User: How does a small protein cover a helical surface where greasy methionine, isoleucine and valine side chains lie among acidic groups that prefer water? My target is an Hpt domain-containing protein from Dyadobacter, and the binder is an 89-residue minibinder.

Target: MTLNINSSLDVTYLSQVYGDDASIISMIFEAFVSDSYPRWMGLKQTLDAGNLAEAASVVHGIKPSFTMTGITWLRPKVEEMERAIKANADADTLFNFYAEISAELGPLIPILEEESKRLASL

Starting binder: SEFNAKKVVAEKGVDEIVEMLRRKLKVAHRAGDLMGILAVVTQAHDVILRYSQLAERGELDAEVSRAHRKKLHRFFEEVKAAYKEVRAQ

The two are predicted to dock like this:
Amino acid sequence: MTLNINSSLDVTYLSQVYGDDASIISMIFEAFVSDSYPRWMGLKQTLDAGNLAEAASVVHGIKPSFTMTGITWLRPKVEEMERAIKANADADTLFNFYAEISAELGPLIPILEEESKRLASL
Amino acid sequence: SEFNAKKVVAEKGVDEIVEMLRRKLKVAHRAGDLMGILAVVTQAHDVILRYSQLAERGELDAEVSRAHRKKLHRFFEEVKAAYKEVRAQ
């Protein structure tokens, strides 16, 4: 990929789907940071409240964002979490999914921000 | 269910596909849904990749494939414009 996107992301997927369209990839990274990630962060309070119907709706709604942004390895884990929510898994199980995925997402956010700005300047 | 470019290309002509994507874009744009707007781009790119695959296999005329992909690339400008408009809100 000629765009030299940070290898912490699935560069193969991003190249296959978007090619060298820096503008589109920049927009996707920006939208993940500004829209998807805040919705993910809000999920903690939804799980704390035991509102499993809303939690399933939120996870379902942001699940495609993981693939689109090139965080493809987390998509299956998000799917597994969605299934656990729908099966009324206990709070400890759901918080373990949330914590595990959050630990991977946190370090990616500054990478997405930096790459979004860089790609927008090309 | 997920968008399936292979099925869509098998069942629809390129103008019908662009119109289908334009309708999806309109819904997401009205909702102010940034990731919904961008999901239409991903779907359009999947269609472009499918046309390229068919041409490489000799299953679609190369010039027809190029013309189809060009129509989808023109559609990307509509998606970028919608994204920028919602982003500016």

Advisor: In general, it has to bury the nonpolar surface while leaving polar groups either a partner or access to water. Each step compares a mutation with the parent, meaning the best design so far. All structures and outcomes here are computed predictions, not laboratory measurements.

User: What does Y83M do?

Advisor: It ranks far lower, so the parent stays. Binder Tyr83, on helix 4, rests against target Met27 and hydrogen-bonds to that residue's backbone and to target Glu30. Methionine keeps only the packing, and binder Leu38 and Ala39 also lose contacts. The tyrosine probably helps seat the wider interface.

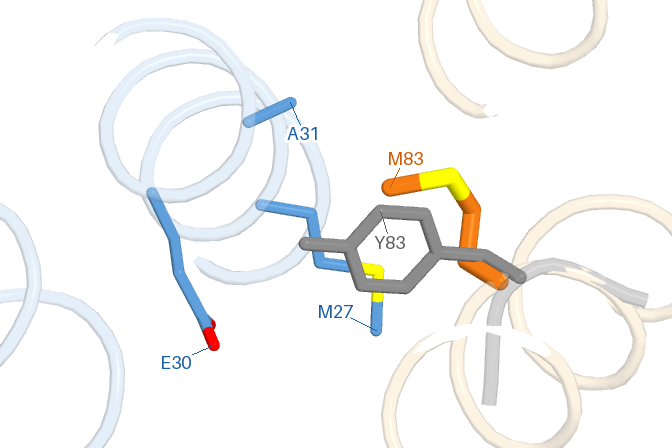
Y83M near target Met27, Glu30 and Ala31, with the old side chain gray, the new one orange and target residues blue. In every panel, a dashed line is a polar contact in that particular model; some don't hold up in repeat predictions, and the text doesn't count them.

User: And A39F, on helix 3?

Advisor: It ranks about the same and is not kept. Alanine already touches target Met68, and the larger ring finds no additional partner.

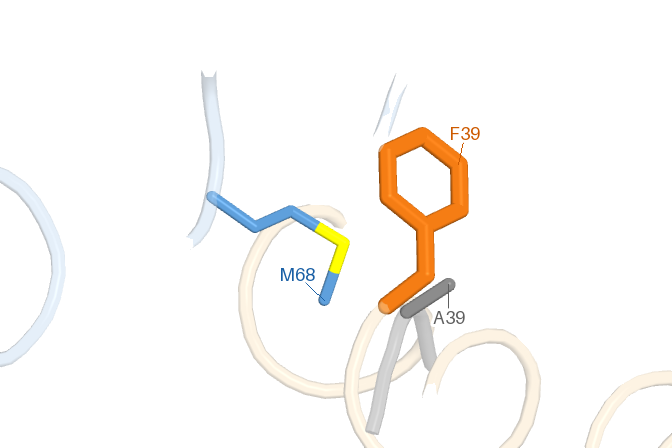
A39F beside target Met68.

User: What about T42F, a turn along?

Advisor: This is expected to be a weaker binder. Threonine's hydrogen bond to target Tyr18 gives way to packing against target Val17 and Met68, while binder Ala39 loses its contact. The added nonpolar surface apparently fails to repay those losses, so threonine stays.

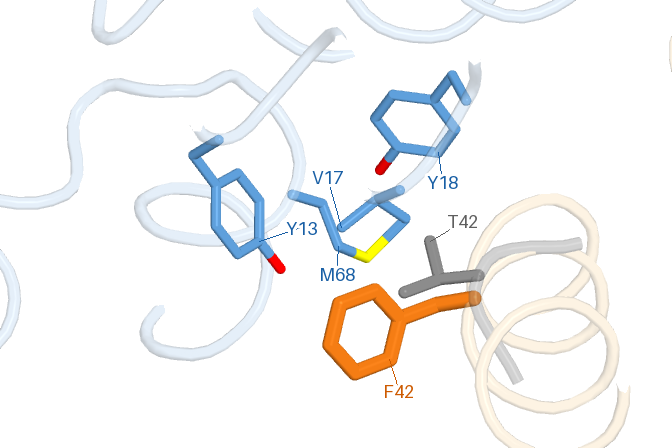
T42F among target Tyr13, Val17, Tyr18 and Met68.

User: How does D46L fare?

Advisor: It outperforms the parent in silico by a wide margin and is carried forward. The aspartate on helix 3 has no stable partner, whereas leucine lies against target Val17. Binder Met35 also gains target Phe32, and binder Thr42 adds packing with target Tyr18 and Met68. Replacing a charge beside a nonpolar patch plausibly lets the whole helix settle more snugly.

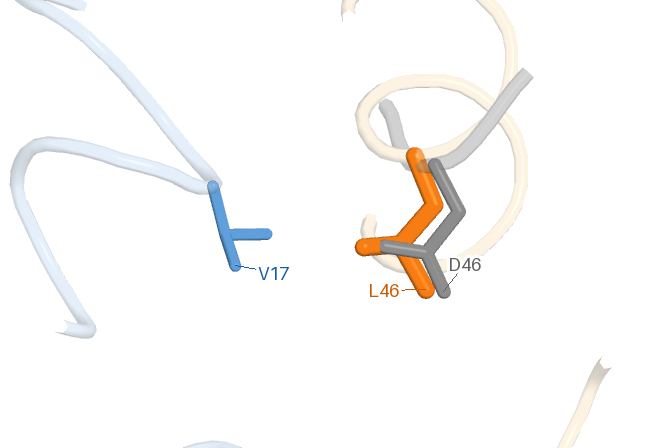
D46L beside target Val17.

User: What happens with A62P?

Advisor: The ranking is essentially unchanged, and the parent stays. Neither alanine nor proline makes a lasting target contact from this helix 4 position.

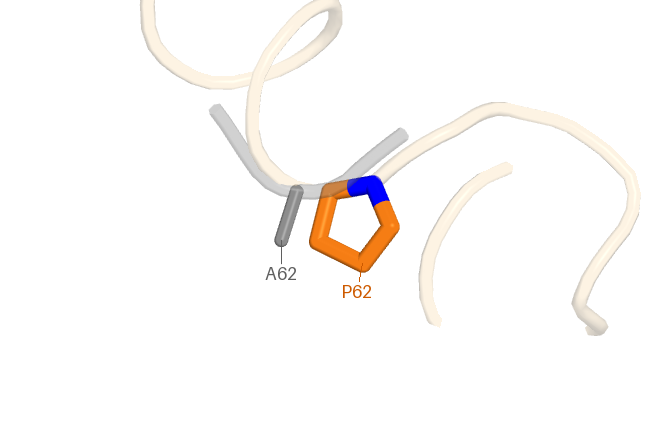
A62P, with no target residue near enough to show.

User: And F76V, on the same helix?

Advisor: It ranks higher and joins D46L in the parent. Phenylalanine only grazes target Asp21, while valine nestles against target Ile24, probably a better match for a nonpolar side chain.

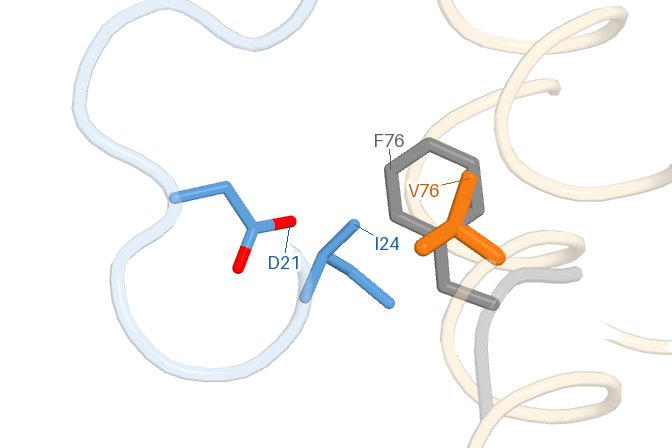
F76V near target Asp21 and Ile24.

User: The next step is K80Y. How does it compare?

Advisor: It underperforms in silico and is dropped. Binder Lys80, on helix 4, forms a salt bridge with target Asp21, hydrogen-bonds to Ser23 and lays its carbon chain across Ile24 and Met27. Tyrosine retains that packing and hydrogen-bonds to Asp21, but gives up the charge pair and the Ser23 bond. Those losses may explain the result, along with contacts lost by binder Val76, Tyr83 and Lys84.

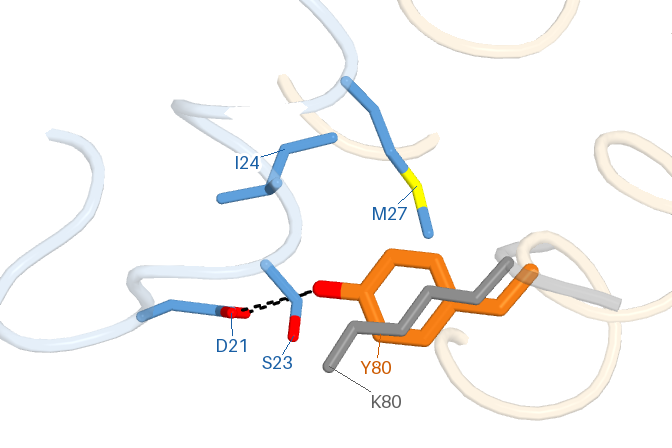
K80Y with target Asp21, Ser23, Ile24 and Met27.

User: What does L38V do?

Advisor: It ranks level with the parent and is not adopted. Leucine on helix 3 contacts target Met27 and Ile28, while valine contacts Ile28 and Met68. Binder Met35 and Lys84 lose some packing, with no evident net cost.

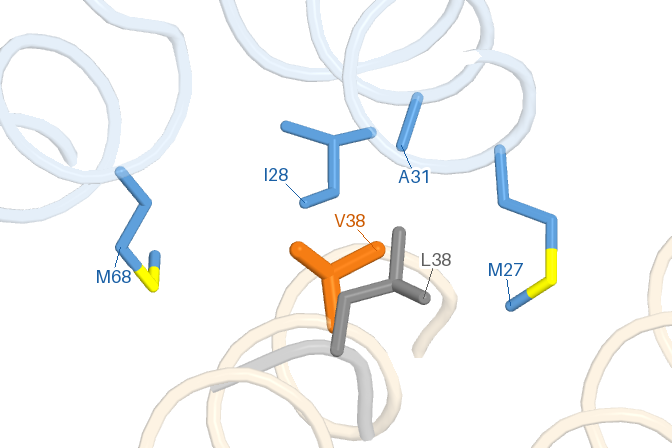
L38V among target Met27, Ile28, Ala31 and Met68.

User: And L49F?

Advisor: A weaker binder is expected, so leucine stays. On helix 3, it merely brushes target Gln16, whereas phenylalanine packs against that polar residue. The contacts alone do not explain the decline.

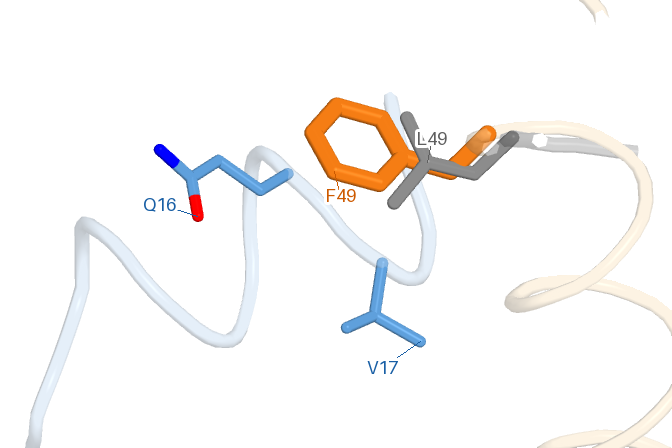
L49F near target Gln16 and Val17.

User: How about M35K?

Advisor: This mutation ranks lower and is set aside. Binder Met35, on helix 3, fits among target Ala31, Phe32, Ser65 and Met68. Lysine trades all that for a hydrogen bond to the backbone of target Gly61 and brings its positive charge near target Arg39. Lost packing and charge repulsion are both likely costs.

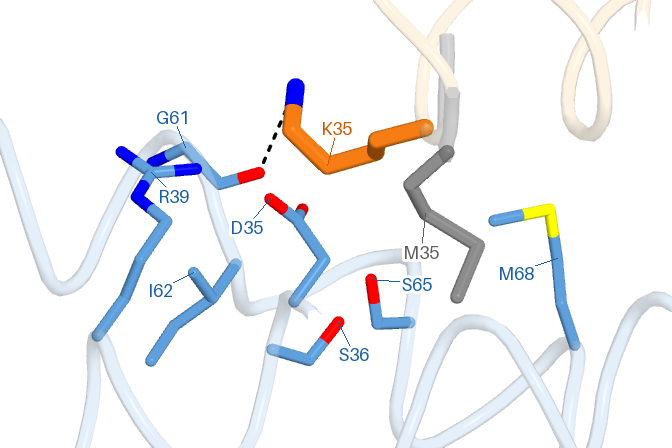
M35K with target residues including Arg39, Gly61, Ser65 and Met68.

User: Back at binder position 39, what does A39Y give?

Advisor: It performs much like the parent in silico, so alanine remains. Tyrosine contacts only target Met68, just as alanine and phenylalanine do, suggesting room for a ring but no reward for it.

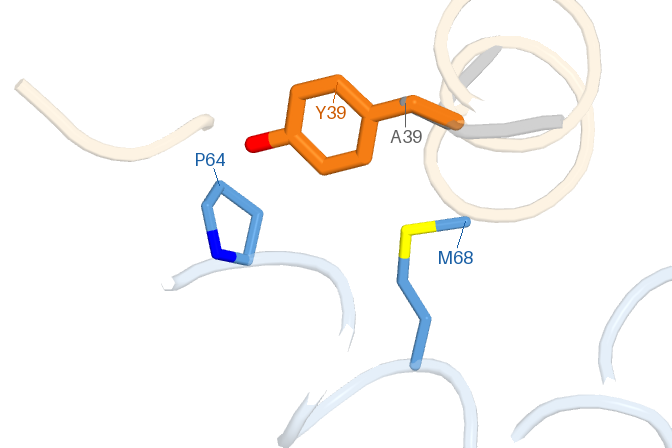
A39Y near target Pro64 and Met68.

User: And L38I?

Advisor: The rank holds about steady, and leucine is retained. Isoleucine keeps target Met27 and Ile28 and adds Ala31 and Met68, and binder Tyr83 gains contacts too. However, binder Met35 loses target Phe32 and Met68, so the gains and losses may cancel.

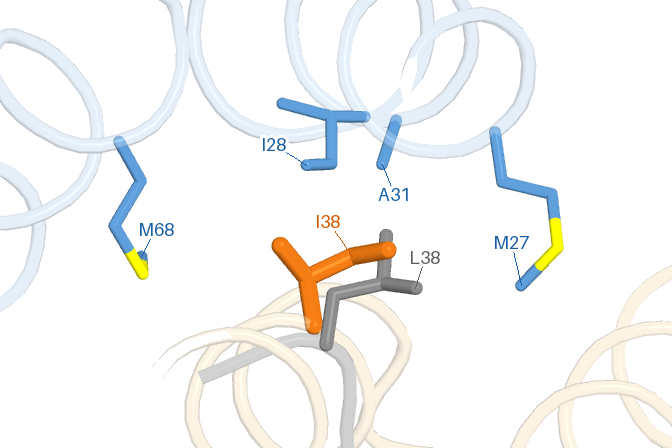
L38I among target Met27, Ile28, Ala31 and Met68.

User: What comes of V41G?

Advisor: It is expected to be a stronger binder and becomes the parent. Valine on helix 3 presses against target Ile24, which glycine scarcely reaches. Binder His45 now meets Ile24 while binder Val76 loses it, and binder Arg87 gains a hydrogen bond to target Ser34. Glycine usually destabilizes helices, but removing bulk here may let neighbors approach the target more comfortably.

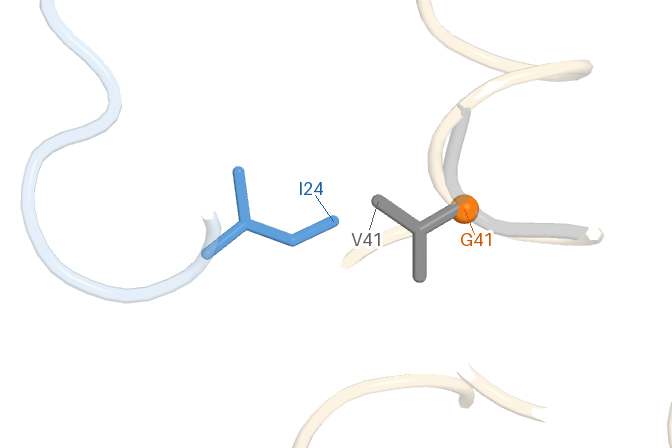
V41G beside target Ile24.

User: How does R87I compare?

Advisor: It ranks about equally and is not kept. Arginine on helix 4 packs and forms a salt bridge with target Glu30, besides bonding to Ser34. Isoleucine only skims Glu30, but binder Tyr83 gains packing with target Glu30 and Ala31, which may compensate.

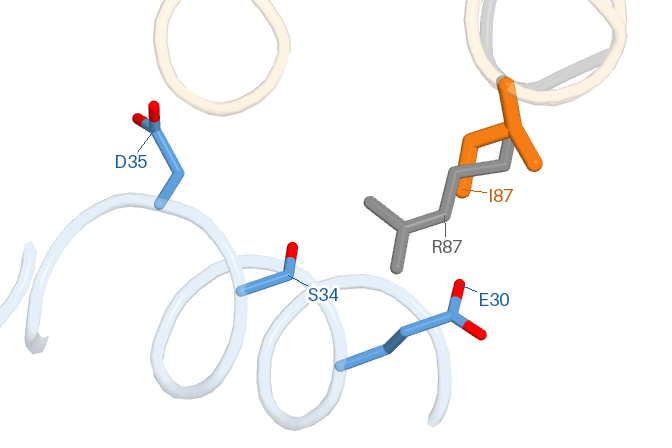
R87I near target Glu30, Ser34 and Asp35.

User: And S1D, in the binder's opening loop?

Advisor: There is no appreciable change in silico, so serine stays. Neither residue holds a target contact. Binder Arg87 loses its bond to target Ser34 without apparent penalty.

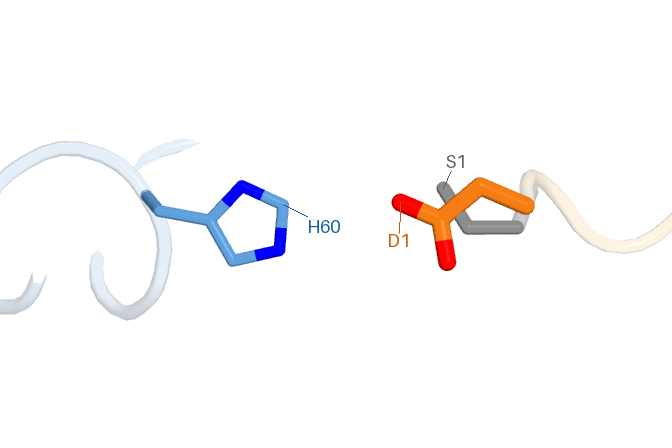
S1D with target His60.

User: What about R87K?

Advisor: Predicted binding is about the same, and the parent stands. Lysine still lies against target Glu30 but lacks the salt bridge and the Ser34 bond. Together with R87I, this suggests those polar links are dispensable.

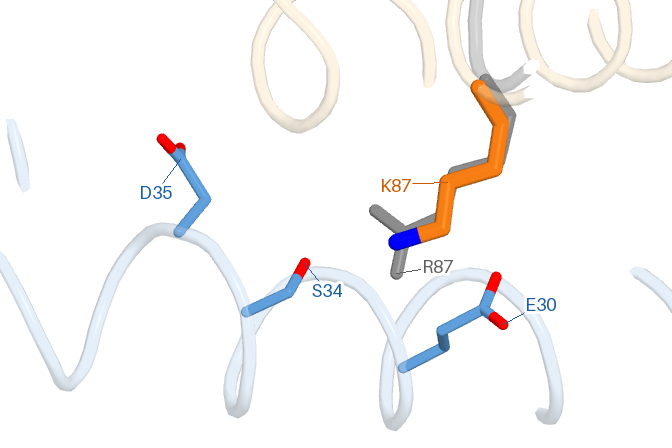
R87K near target Glu30, Ser34 and Asp35.

User: How does K80R do?

Advisor: It ranks alongside the parent, which keeps lysine. Arginine preserves the salt bridge to target Asp21 and the packing against Met27, though not the Ser23 and Ile24 contacts. Set beside K80Y, this points to positive charge as the useful feature.

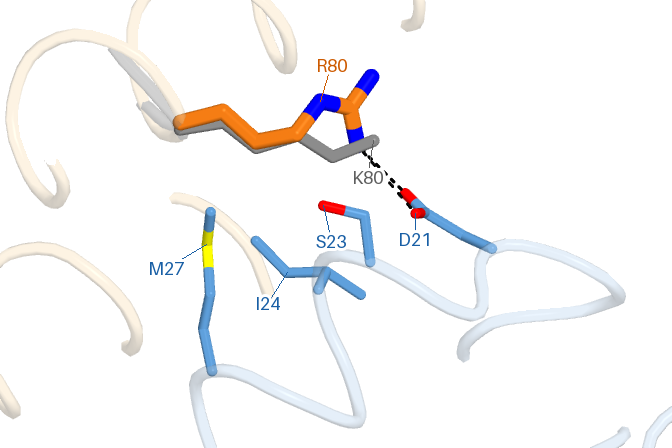
K80R with target Asp21, Ser23, Ile24 and Met27.

User: And H45S?

Advisor: This step leaves the ranking much as it is, so histidine stays. Binder His45, on helix 3, touches target Val17, Tyr18, Asp21 and Ile24, hydrogen-bonding to Asp21 and the Val17 backbone. Serine keeps only the packing with Val17 and Tyr18, and binder Glu77 comes near the like-charged target Asp21. The contacts do not explain why this is tolerated.

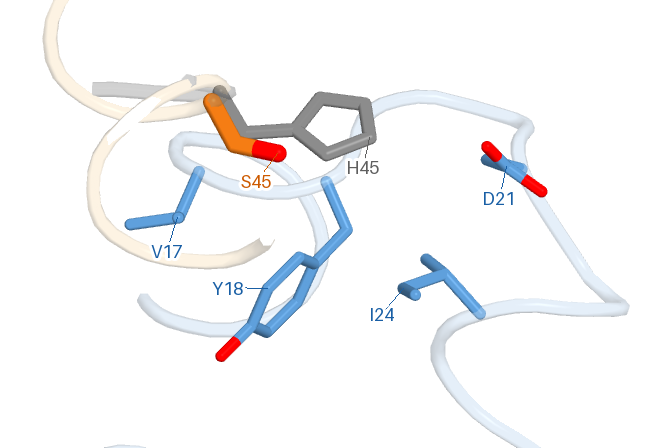
H45S among target Val17, Tyr18, Asp21 and Ile24.

User: Which design is best overall?

Advisor: The one carrying D46L, F76V and V41G, which ranks far higher than the start and has a confidently predicted interface.

Final binder: SEFNAKKVVAEKGVDEIVEMLRRKLKVAHRAGDLMGILAVGTQAHLVILRYSQLAERGELDAEVSRAHRKKLHRFVEEVKAAYKEVRAQ

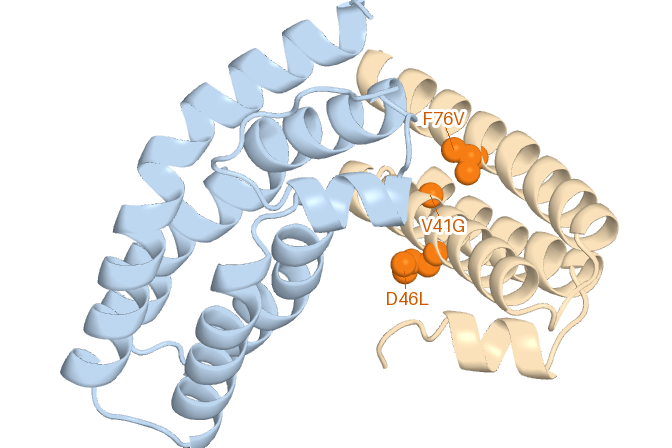
The final complex, with the target pale blue, the binder pale orange and side chains that differ from the start as orange spheres.

User: So what does this target want from a binder?

Advisor: The predictions favor a largely nonpolar helix 3 face, with binder Met35, Leu38 and Leu46 covering target Val17, Met27, Ile28, Ala31, Phe32 and Met68. They also favor three polar pairings: binder Thr42 with target Tyr18, lysine or arginine at binder position 80 with target Asp21, and binder Tyr83 with target Glu30 and the Met27 backbone.

Elsewhere on the binder, smaller residues are preferred at 41 and 76, while 38, 39, 45 and 87 tolerate the replacements tried. The predictions argue against lysine at 35 or aspartate at 46, phenylalanine at 42 or 49, and giving up either the charge at 80 or the tyrosine at 83.